# Swaps in a minibinder against a Carboxylicivirga HU domain-containing protein

Target, the Carboxylicivirga HU domain-containing protein: MSIKCKVVAKTNPQNREESKFYVQPIRKGTISRGKMEEAIVRETSLSKGDVRSVLTTLSDFIADYLTEGYNIALNEIGTLSIRVSSEGVVLEADATVNNIKNVSVGFRPSVELREKVLKTKFEKE

Starting binder: SLEFKIMLARGYISAFEQFAEDYERRARESGSPELARKGRISRRGLRISRRMLRILERRLAARQ

In silico complex, binder last:
């Protein structure tokens, strides 16, 4: 079980005549939701409707709670959170929600998932 | 792998337990039919996710 890797050359941005060689992983692609649904159905014999209902409902309710300001812990998967950045102001009285510049979703992997990833093996192609 | 799908199922259970308990409590406090509906949907998702976990765990045990 290994991730295949390739060698790439990258130019030093501080000296355009200098290049170094780096090892980069080769991505096998993305497992779509549909493929994940099929895999679960095959292994459990649950109906496709039930599996889709679980995944769809989970997504909808995660969005509900994130937009209400909750973090969502998903056991051995990790934690989802909403991320906010704000412009700074000099006076406290001038700090309002109108200073918010960006809102995004963050993910922090669990310790269990991170430990499994650290055991990944790599193989040059 | 079976182990990865078991991890996913446990995550689903954790999320649906929290959603069901919270939506049901808020529905009782507010009388909101929408929150009551979300609580019922969460309970259904919880039942399905628990069944998913049981089946996957039996398959893993059968491989040992």
């Amino acid at each position: 079980m290994s991730i295949k890797c390739k060698v790439v050359a990258k130019t030093n941005p501080q000296n355009r005549e200098e290049s170094k060689f780096y090892v980069q992983p080769i991505r096998k692609g993305t497992i779509s939701r549909g493929k994940m649904e099929e895999a679960i159905v095959r292994e459990t014999s649950l109906s496709k409707g039930d599996v889709r209902s679980v995944l769809t409902t989970l997504s909808d309710f995660i969005a509900d709670y994130l937009t209400e300001g909750y973090n969502i812990a998903l056991n051995e998967i990790g934690t989802l959170s909403i991320r906010v950045s704000s412009e700074g102001v000099v006076l406290e009285a001038d700090a309002t929600v109108n200073n918010i510049k960006n809102v995004s979703v963050g993910f922090r992997p669990s310790v269990e998932l991170r430990e499994k990833v650290l055991k990944t093996k790599f193989e040059k192609e | 792998s079976l182990e990865f799908k078991i991890m996913l199922a446990r995550g689903y259970i954790s999320a649906f337990e929290q959603f069901a308990e919270d939506y049901e409590r808020r529905a009782r406090e507010s009388g909101s039919p929408e929150l009551a509906r979300k609580g019922r949907i969460s309970r259904r998702g919880l039942r399905i996710s628990r069944r998913m976990l049981r089946i996957l765990e039996r398959r893993l045990a059968a491989r040992q």

All structures and binding outcomes here were predicted by computation, and none was measured experimentally.

## The helix contacts from target Thr44 to Tyr65

Mutant 1 carried the binder swaps p.Asp22Thr and p.Ile55Val and came out level in the prediction with the starting design, which remained the incumbent, the best design so far and the basis for the next mutant. Binder Thr22 still hydrogen-bonded to target Tyr65, and the smaller Val55 still rested on target Thr44.

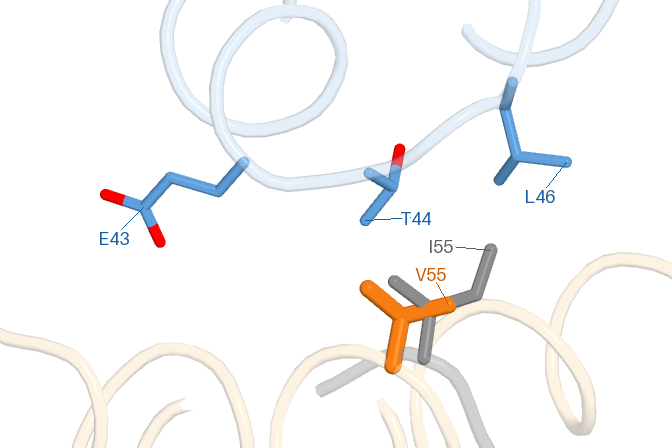
The binder swap p.Ile55Val, with the old side chain gray, the new one orange, and target Glu43, Thr44 and Leu46 blue. Each close-up shows one of several predicted models, with close polar atoms joined by dashes; the text goes by what most predictions agree on, which may be fewer bonds.

Mutant 2, p.Ser49Tyr with p.Ile55Gln, was predicted to diminish binding sharply. Binder Tyr49 reached target Val54, and Gln55 added hydrogen bonds to target Ser45. However, the binder's first helix lost packing against target Met36 and Ala39, so the new contacts may have shifted its seating.

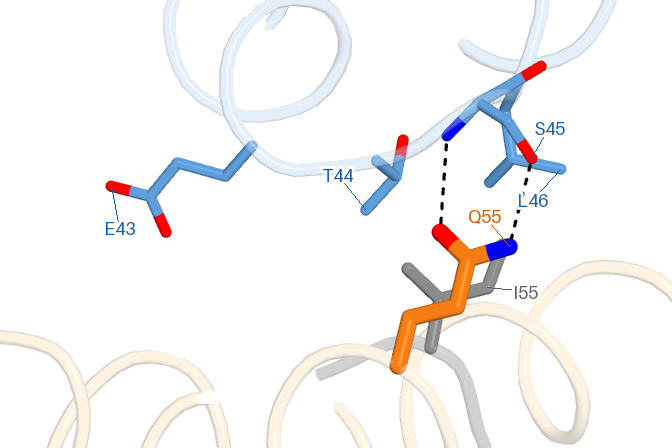
p.Ile55Gln beside target Glu43, Thr44, Ser45 and Leu46.

Mutant 3 combined p.Phe4Gly and p.Phe19Leu and came out behind in the prediction. Binder Phe19 had lain against target Phe61, Ile62 and Tyr65, and the smaller leucine no longer reached Ile62. Binder Phe4 had only grazed the target, though glycine there could have loosened the first helix.

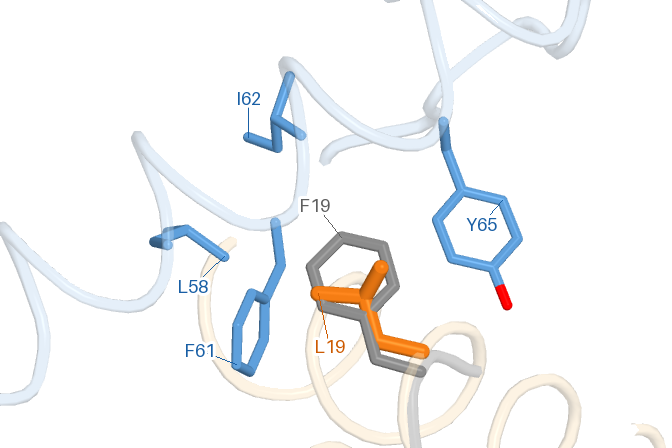
p.Phe19Leu among target Leu58, Phe61, Ile62 and Tyr65.

In mutant 4, p.Lys5Arg and p.Phe19Leu were predicted to destabilize the complex. Binder Arg5 preserved the salt bridge to target Glu43 but gave up target Ala39, and Leu19 again fell short of target Ile62.

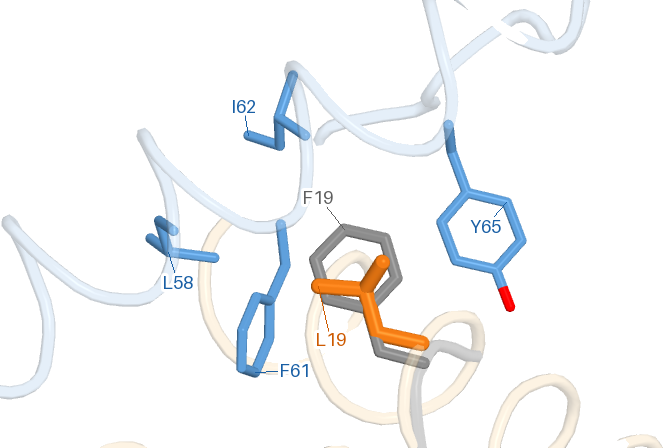
Target Leu58, Phe61, Ile62 and Tyr65 around p.Phe19Leu.

Mutant 5 paired p.Phe19Leu with p.Met52Phe and was predicted to diminish binding. Binder Phe52 kept target Ile40 but traded Leu46 for Glu43 and Thr44. The contact with target Ile62 vanished as in the other Leu19 mutants, suggesting that this hydrophobic patch needed the ring's reach, although the swap was never tested alone.

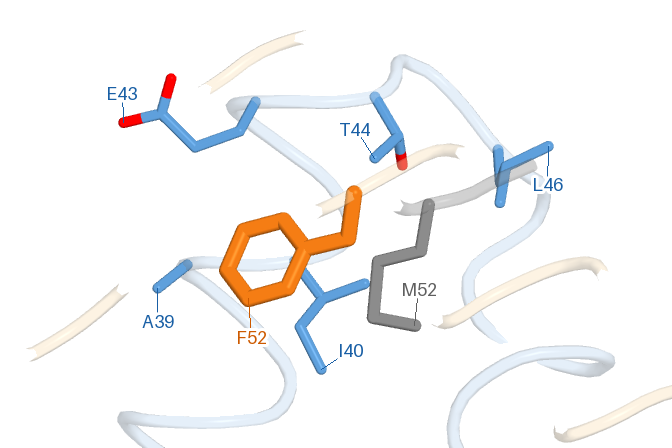
p.Met52Phe near target Ile40, Glu43, Thr44 and Leu46.

With p.Ser14Gly and p.Phe19Asp, mutant 6 came out far behind in the prediction. The binder could not be placed reliably, so its new contacts were unknown. A charge facing the hydrophobic patch at target Phe61 and Ile62 was a plausible cost, as was glycine within the first helix.

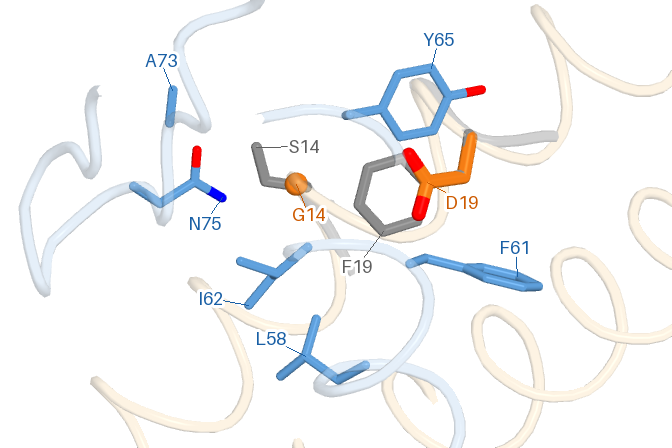
p.Phe19Asp and p.Ser14Gly with target Phe61, Ile62, Tyr65 and Asn75.

Mutant 7, carrying p.Lys38Met and p.Ser49His, was predicted to destabilize the complex severely. No dependable binding arrangement emerged. Methionine could not replace binder Lys38's salt bridge to target Asp64, but the lost charge need not have been the cause, since histidine added bulk where Ser49 had just skimmed target Val54.

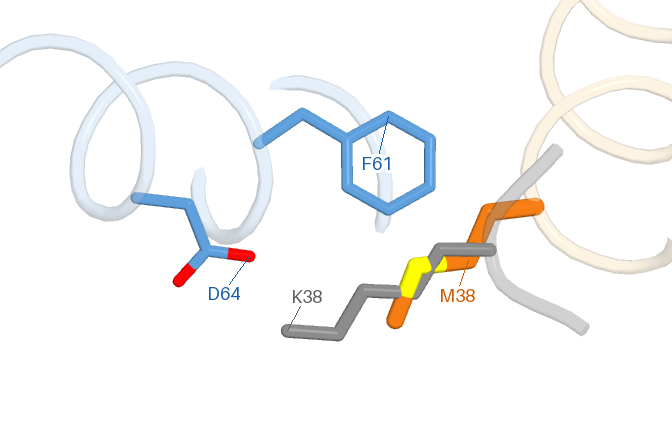
p.Lys38Met with target Phe61 and Asp64.

Mutant 8 joined p.Ser42Met to p.Ile55Gln and came out behind in the prediction. Binder Met42 settled on target Phe61, and Gln55 again bonded to target Ser45. Meanwhile binder Tyr23 and Lys38 lost their polar links to target Asp64, perhaps because the methionine crowded that area.

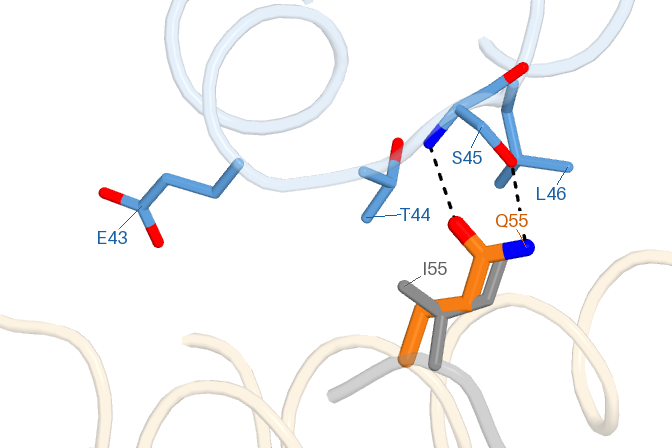
p.Ile55Gln along target Glu43 to Leu46.

The swaps in mutant 9, p.Ser49Lys and p.Leu56Pro, were predicted to diminish binding greatly. The binder's placement became uncertain. Its Leu56 had leaned on target Thr44, and proline, lacking a backbone NH, probably disrupted the second helix. Position 49 had also grown again, so the blame could not be assigned.

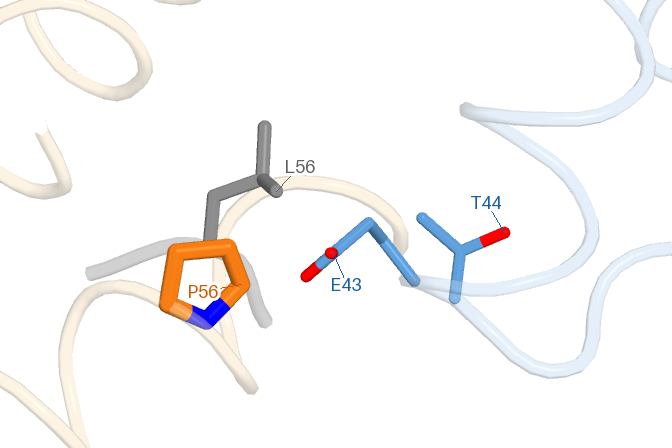
p.Leu56Pro with target Glu43 and Thr44.

## The polar edges at target Glu43, Tyr65 and Asn75

Mutant 10 carried p.Lys5Ser and p.Asp22Ser and came out ahead in the prediction. Binder Ser5 hydrogen-bonded to target Glu43 in place of lysine's salt bridge and packing. Binder Ser22 kept its hold on target Tyr65, which gained hydrogen bonds with binder Arg26 and the Tyr23 backbone. Those bonds had also appeared in mutant 1 without benefit, so the contacts did not fully explain the gain. Both swaps were carried forward in the new incumbent.

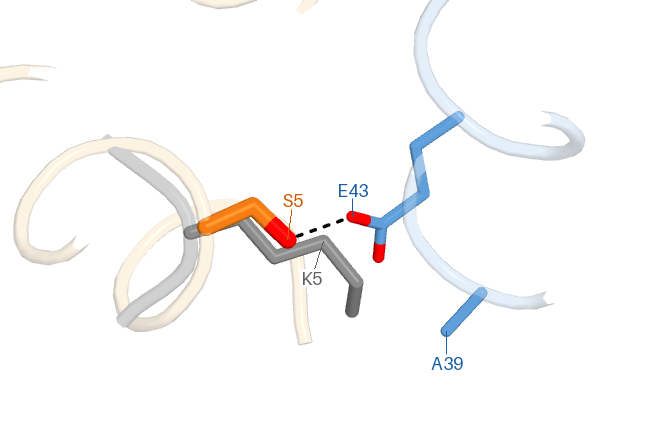
p.Lys5Ser beside target Ala39 and Glu43.

Mutant 11, p.Ala15Lys with p.Ile48Val, was predicted to destabilize the complex relative to that incumbent. Binder Lys15 bonded to the backbone of target Ala73, but Met7 came away from target Glu76 and Ile77. The shorter Val48 kept target Val54 and lost Asp50. Lost packing may have outweighed the added bond.

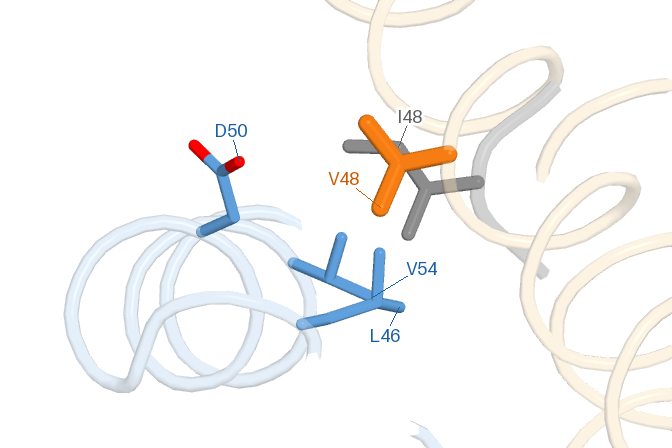
p.Ile48Val near target Leu46, Asp50 and Val54.

In mutant 12, p.Ser14Glu and p.Lys38Leu left predicted binding about unchanged and were not kept. At binder position 14, the hydrogen bond moved from the backbone of target Ala73 to that of Asn75. Binder Leu38 still covered target Phe61 without bridging to Asp64, suggesting that this salt bridge was dispensable.

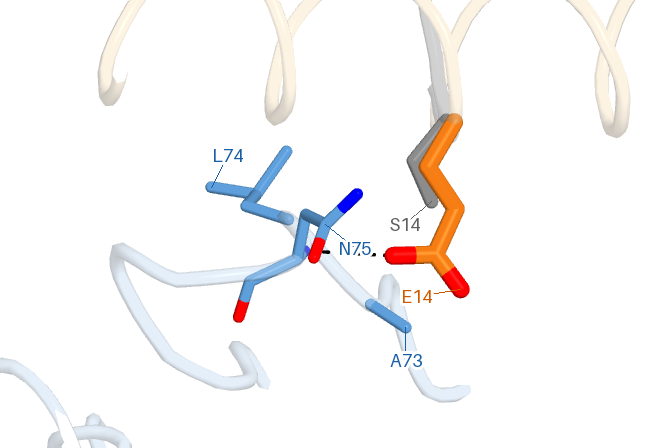
p.Ser14Glu alongside target Ala73, Leu74 and Asn75.

Mutant 13 introduced p.Ser1Thr and p.Leu2Gln and drew level in the prediction, leaving the incumbent in place. Before and after, these residues at the binder's N-terminus only brushed target Glu43.

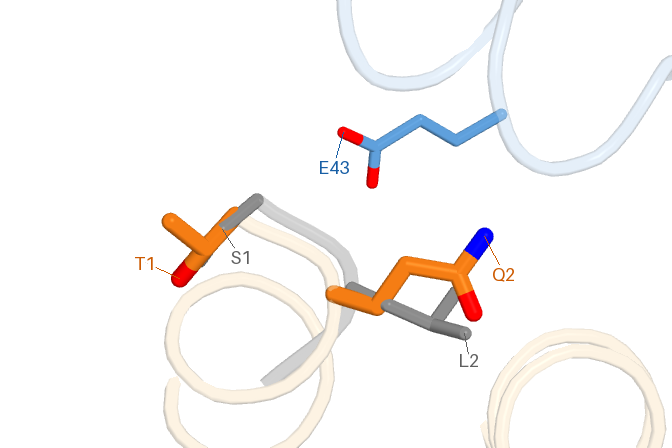
p.Ser1Thr and p.Leu2Gln near target Glu43.

For mutant 14, with p.Ser42Ala and p.Arg59Lys, predicted stability hardly moved, and neither swap was retained. Binder Ala42 made closer contact with target Phe61. Lys59 reproduced arginine's packing on target Glu43 and its hydrogen bond to that residue's backbone, as another long donor could.

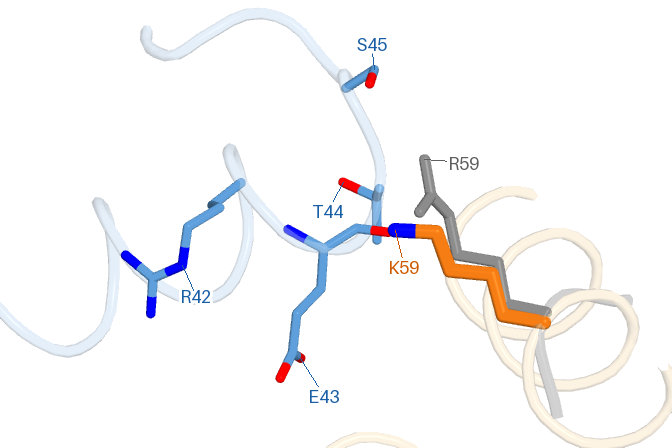
p.Arg59Lys along target Arg42 to Ser45.

## The helix face around target Val54

Mutant 15 combined p.Gly11His and p.Phe16Thr and came out far behind in the prediction. Binder Phe16 had spanned target Val54, Thr57 and Leu58, whereas threonine scarcely reached the surface. Binder His11 met target Asn75 and Ile77, while Met7 lost its packing nearby. Stripping a large hydrophobic side chain from the central face seemed the likelier cost, though neither swap was isolated.

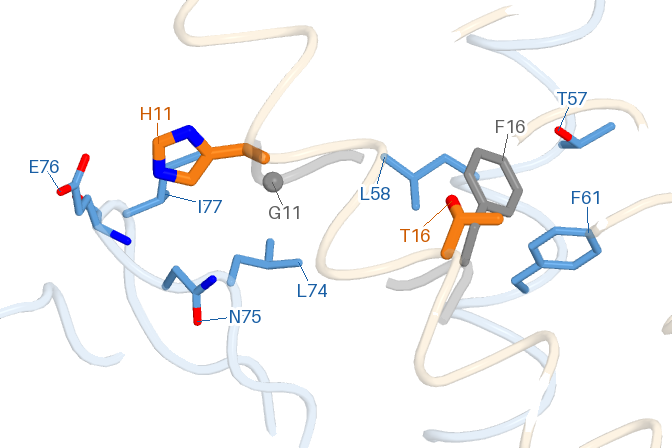
p.Gly11His and p.Phe16Thr with target Thr57, Leu58, Phe61, Asn75 and Ile77.

Mutant 16, p.Arg44Leu with p.Ile48Leu, was predicted to destabilize the complex strongly. Binder Arg44 had formed a salt bridge with target Asp50, and leucine there found no lasting partner. Binder Leu48 kept target Val54 but shifted from Asp50 to Leu46. Leaving that acidic residue without either contact may explain the drop.

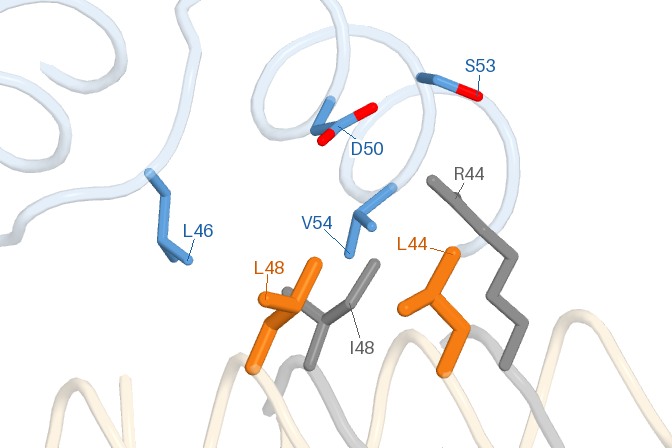
p.Ile48Leu and p.Arg44Leu with target Leu46, Asp50, Ser53 and Val54.

Mutant 17, p.Tyr12Phe with p.Gly45Met, was predicted to boost binding. Binder Phe12 kept tyrosine's contacts with target Val54, Leu55 and Leu58, a nonpolar patch. Where glycine had hardly met the target, Met45 stretched across its Ser53, Val54 and Thr57, while binder Phe16 and Ile41 ceded some of that surface. Filling the gap, firming the helix or shedding the hydroxyl could each have helped. Both swaps passed into the incumbent.

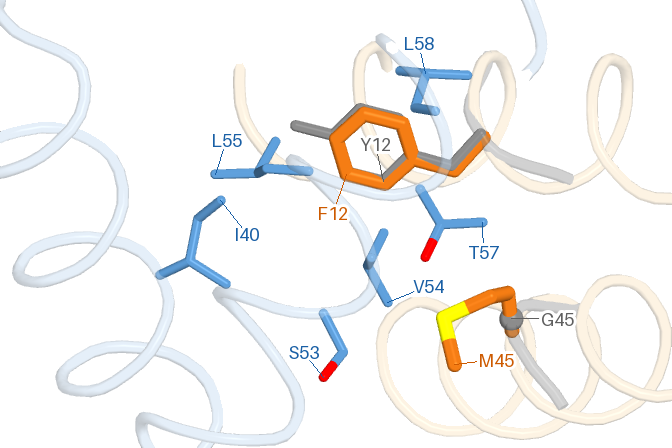
p.Tyr12Phe and p.Gly45Met with target Ser53, Val54, Leu55, Thr57 and Leu58.

## The stretch from target Asp64 to Ile77

Mutant 18 carried p.Arg26Lys and p.Lys38Arg and came out even in the prediction, so the incumbent stood. Both binder positions stayed positive and kept their salt bridges, to target Glu68 and Asp64 respectively, although Lys26 lacked arginine's hydrogen bond to target Tyr65.

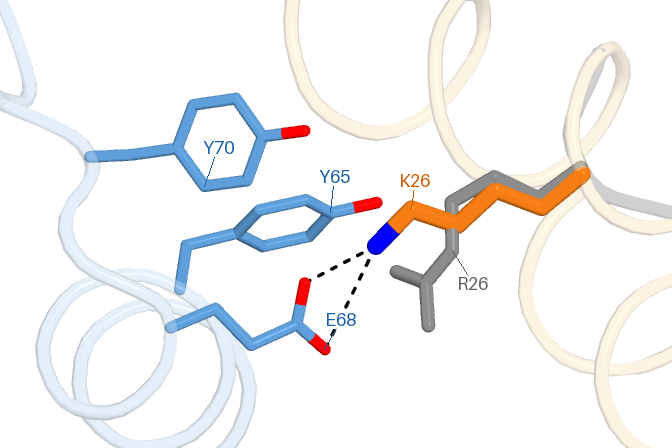
p.Arg26Lys near target Tyr65, Glu68 and Tyr70.

In mutant 19, p.Gly11Val and p.Lys38Ser made little difference to predicted binding and were not adopted. Binder Val11 gained packing on target Leu74 and Ile77, but binder Arg10 and Ser14 lost polar links to the same stretch, possibly an even trade. Binder Ser38 retained target Phe61 without the Asp64 salt bridge.

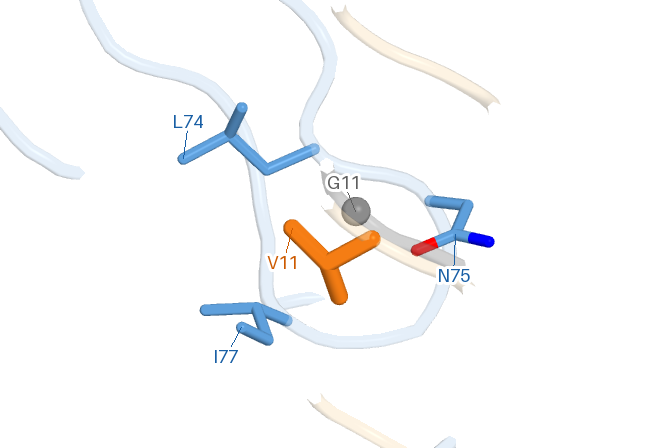
p.Gly11Val beside target Leu74, Asn75 and Ile77.

## The whole interface

The best design was mutant 17, carrying p.Lys5Ser, p.Tyr12Phe, p.Asp22Ser and p.Gly45Met. It came out far ahead of the start in the prediction, with a confidently modelled interface.

Final binder: SLEFSIMLARGFISAFEQFAESYERRARESGSPELARKGRISRRMLRISRRMLRILERRLAARQ

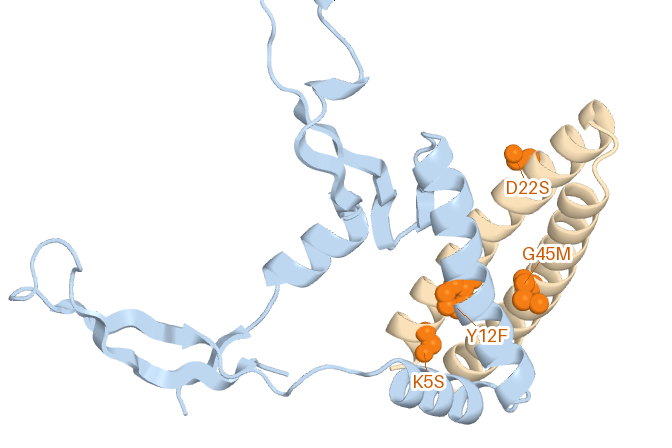
The final complex, with the target pale blue, the binder pale orange and the side chains that differ from the start as orange spheres.

The predictions favored large hydrophobic side chains along the target helix from Val54 to Tyr65. Binder Phe12, Phe16 and Phe19 supplied these from the first helix, with Met45 and Ile48 from the second. At the edges, they favored the pair of serines at binder positions 5 and 22, hydrogen-bonding to target Glu43 and Tyr65. They tolerated either lysine or arginine at binder positions 26 and 59, and several side chains at 38. Keeping binder Arg44 and Ile48 near target Asp50 also looked prudent, although Arg44 was not among the final contacts.

The predictions disfavored mutants that shrank binder Phe16 or Phe19, put a charge at 19, enlarged Ser49, placed glutamine at 55 or introduced proline at 56. Because swaps always came in pairs, these assignments remained inferences. Overall, the predictions favored extending the central hydrophobic packing over adding hydrogen bonds at the expense of existing contacts.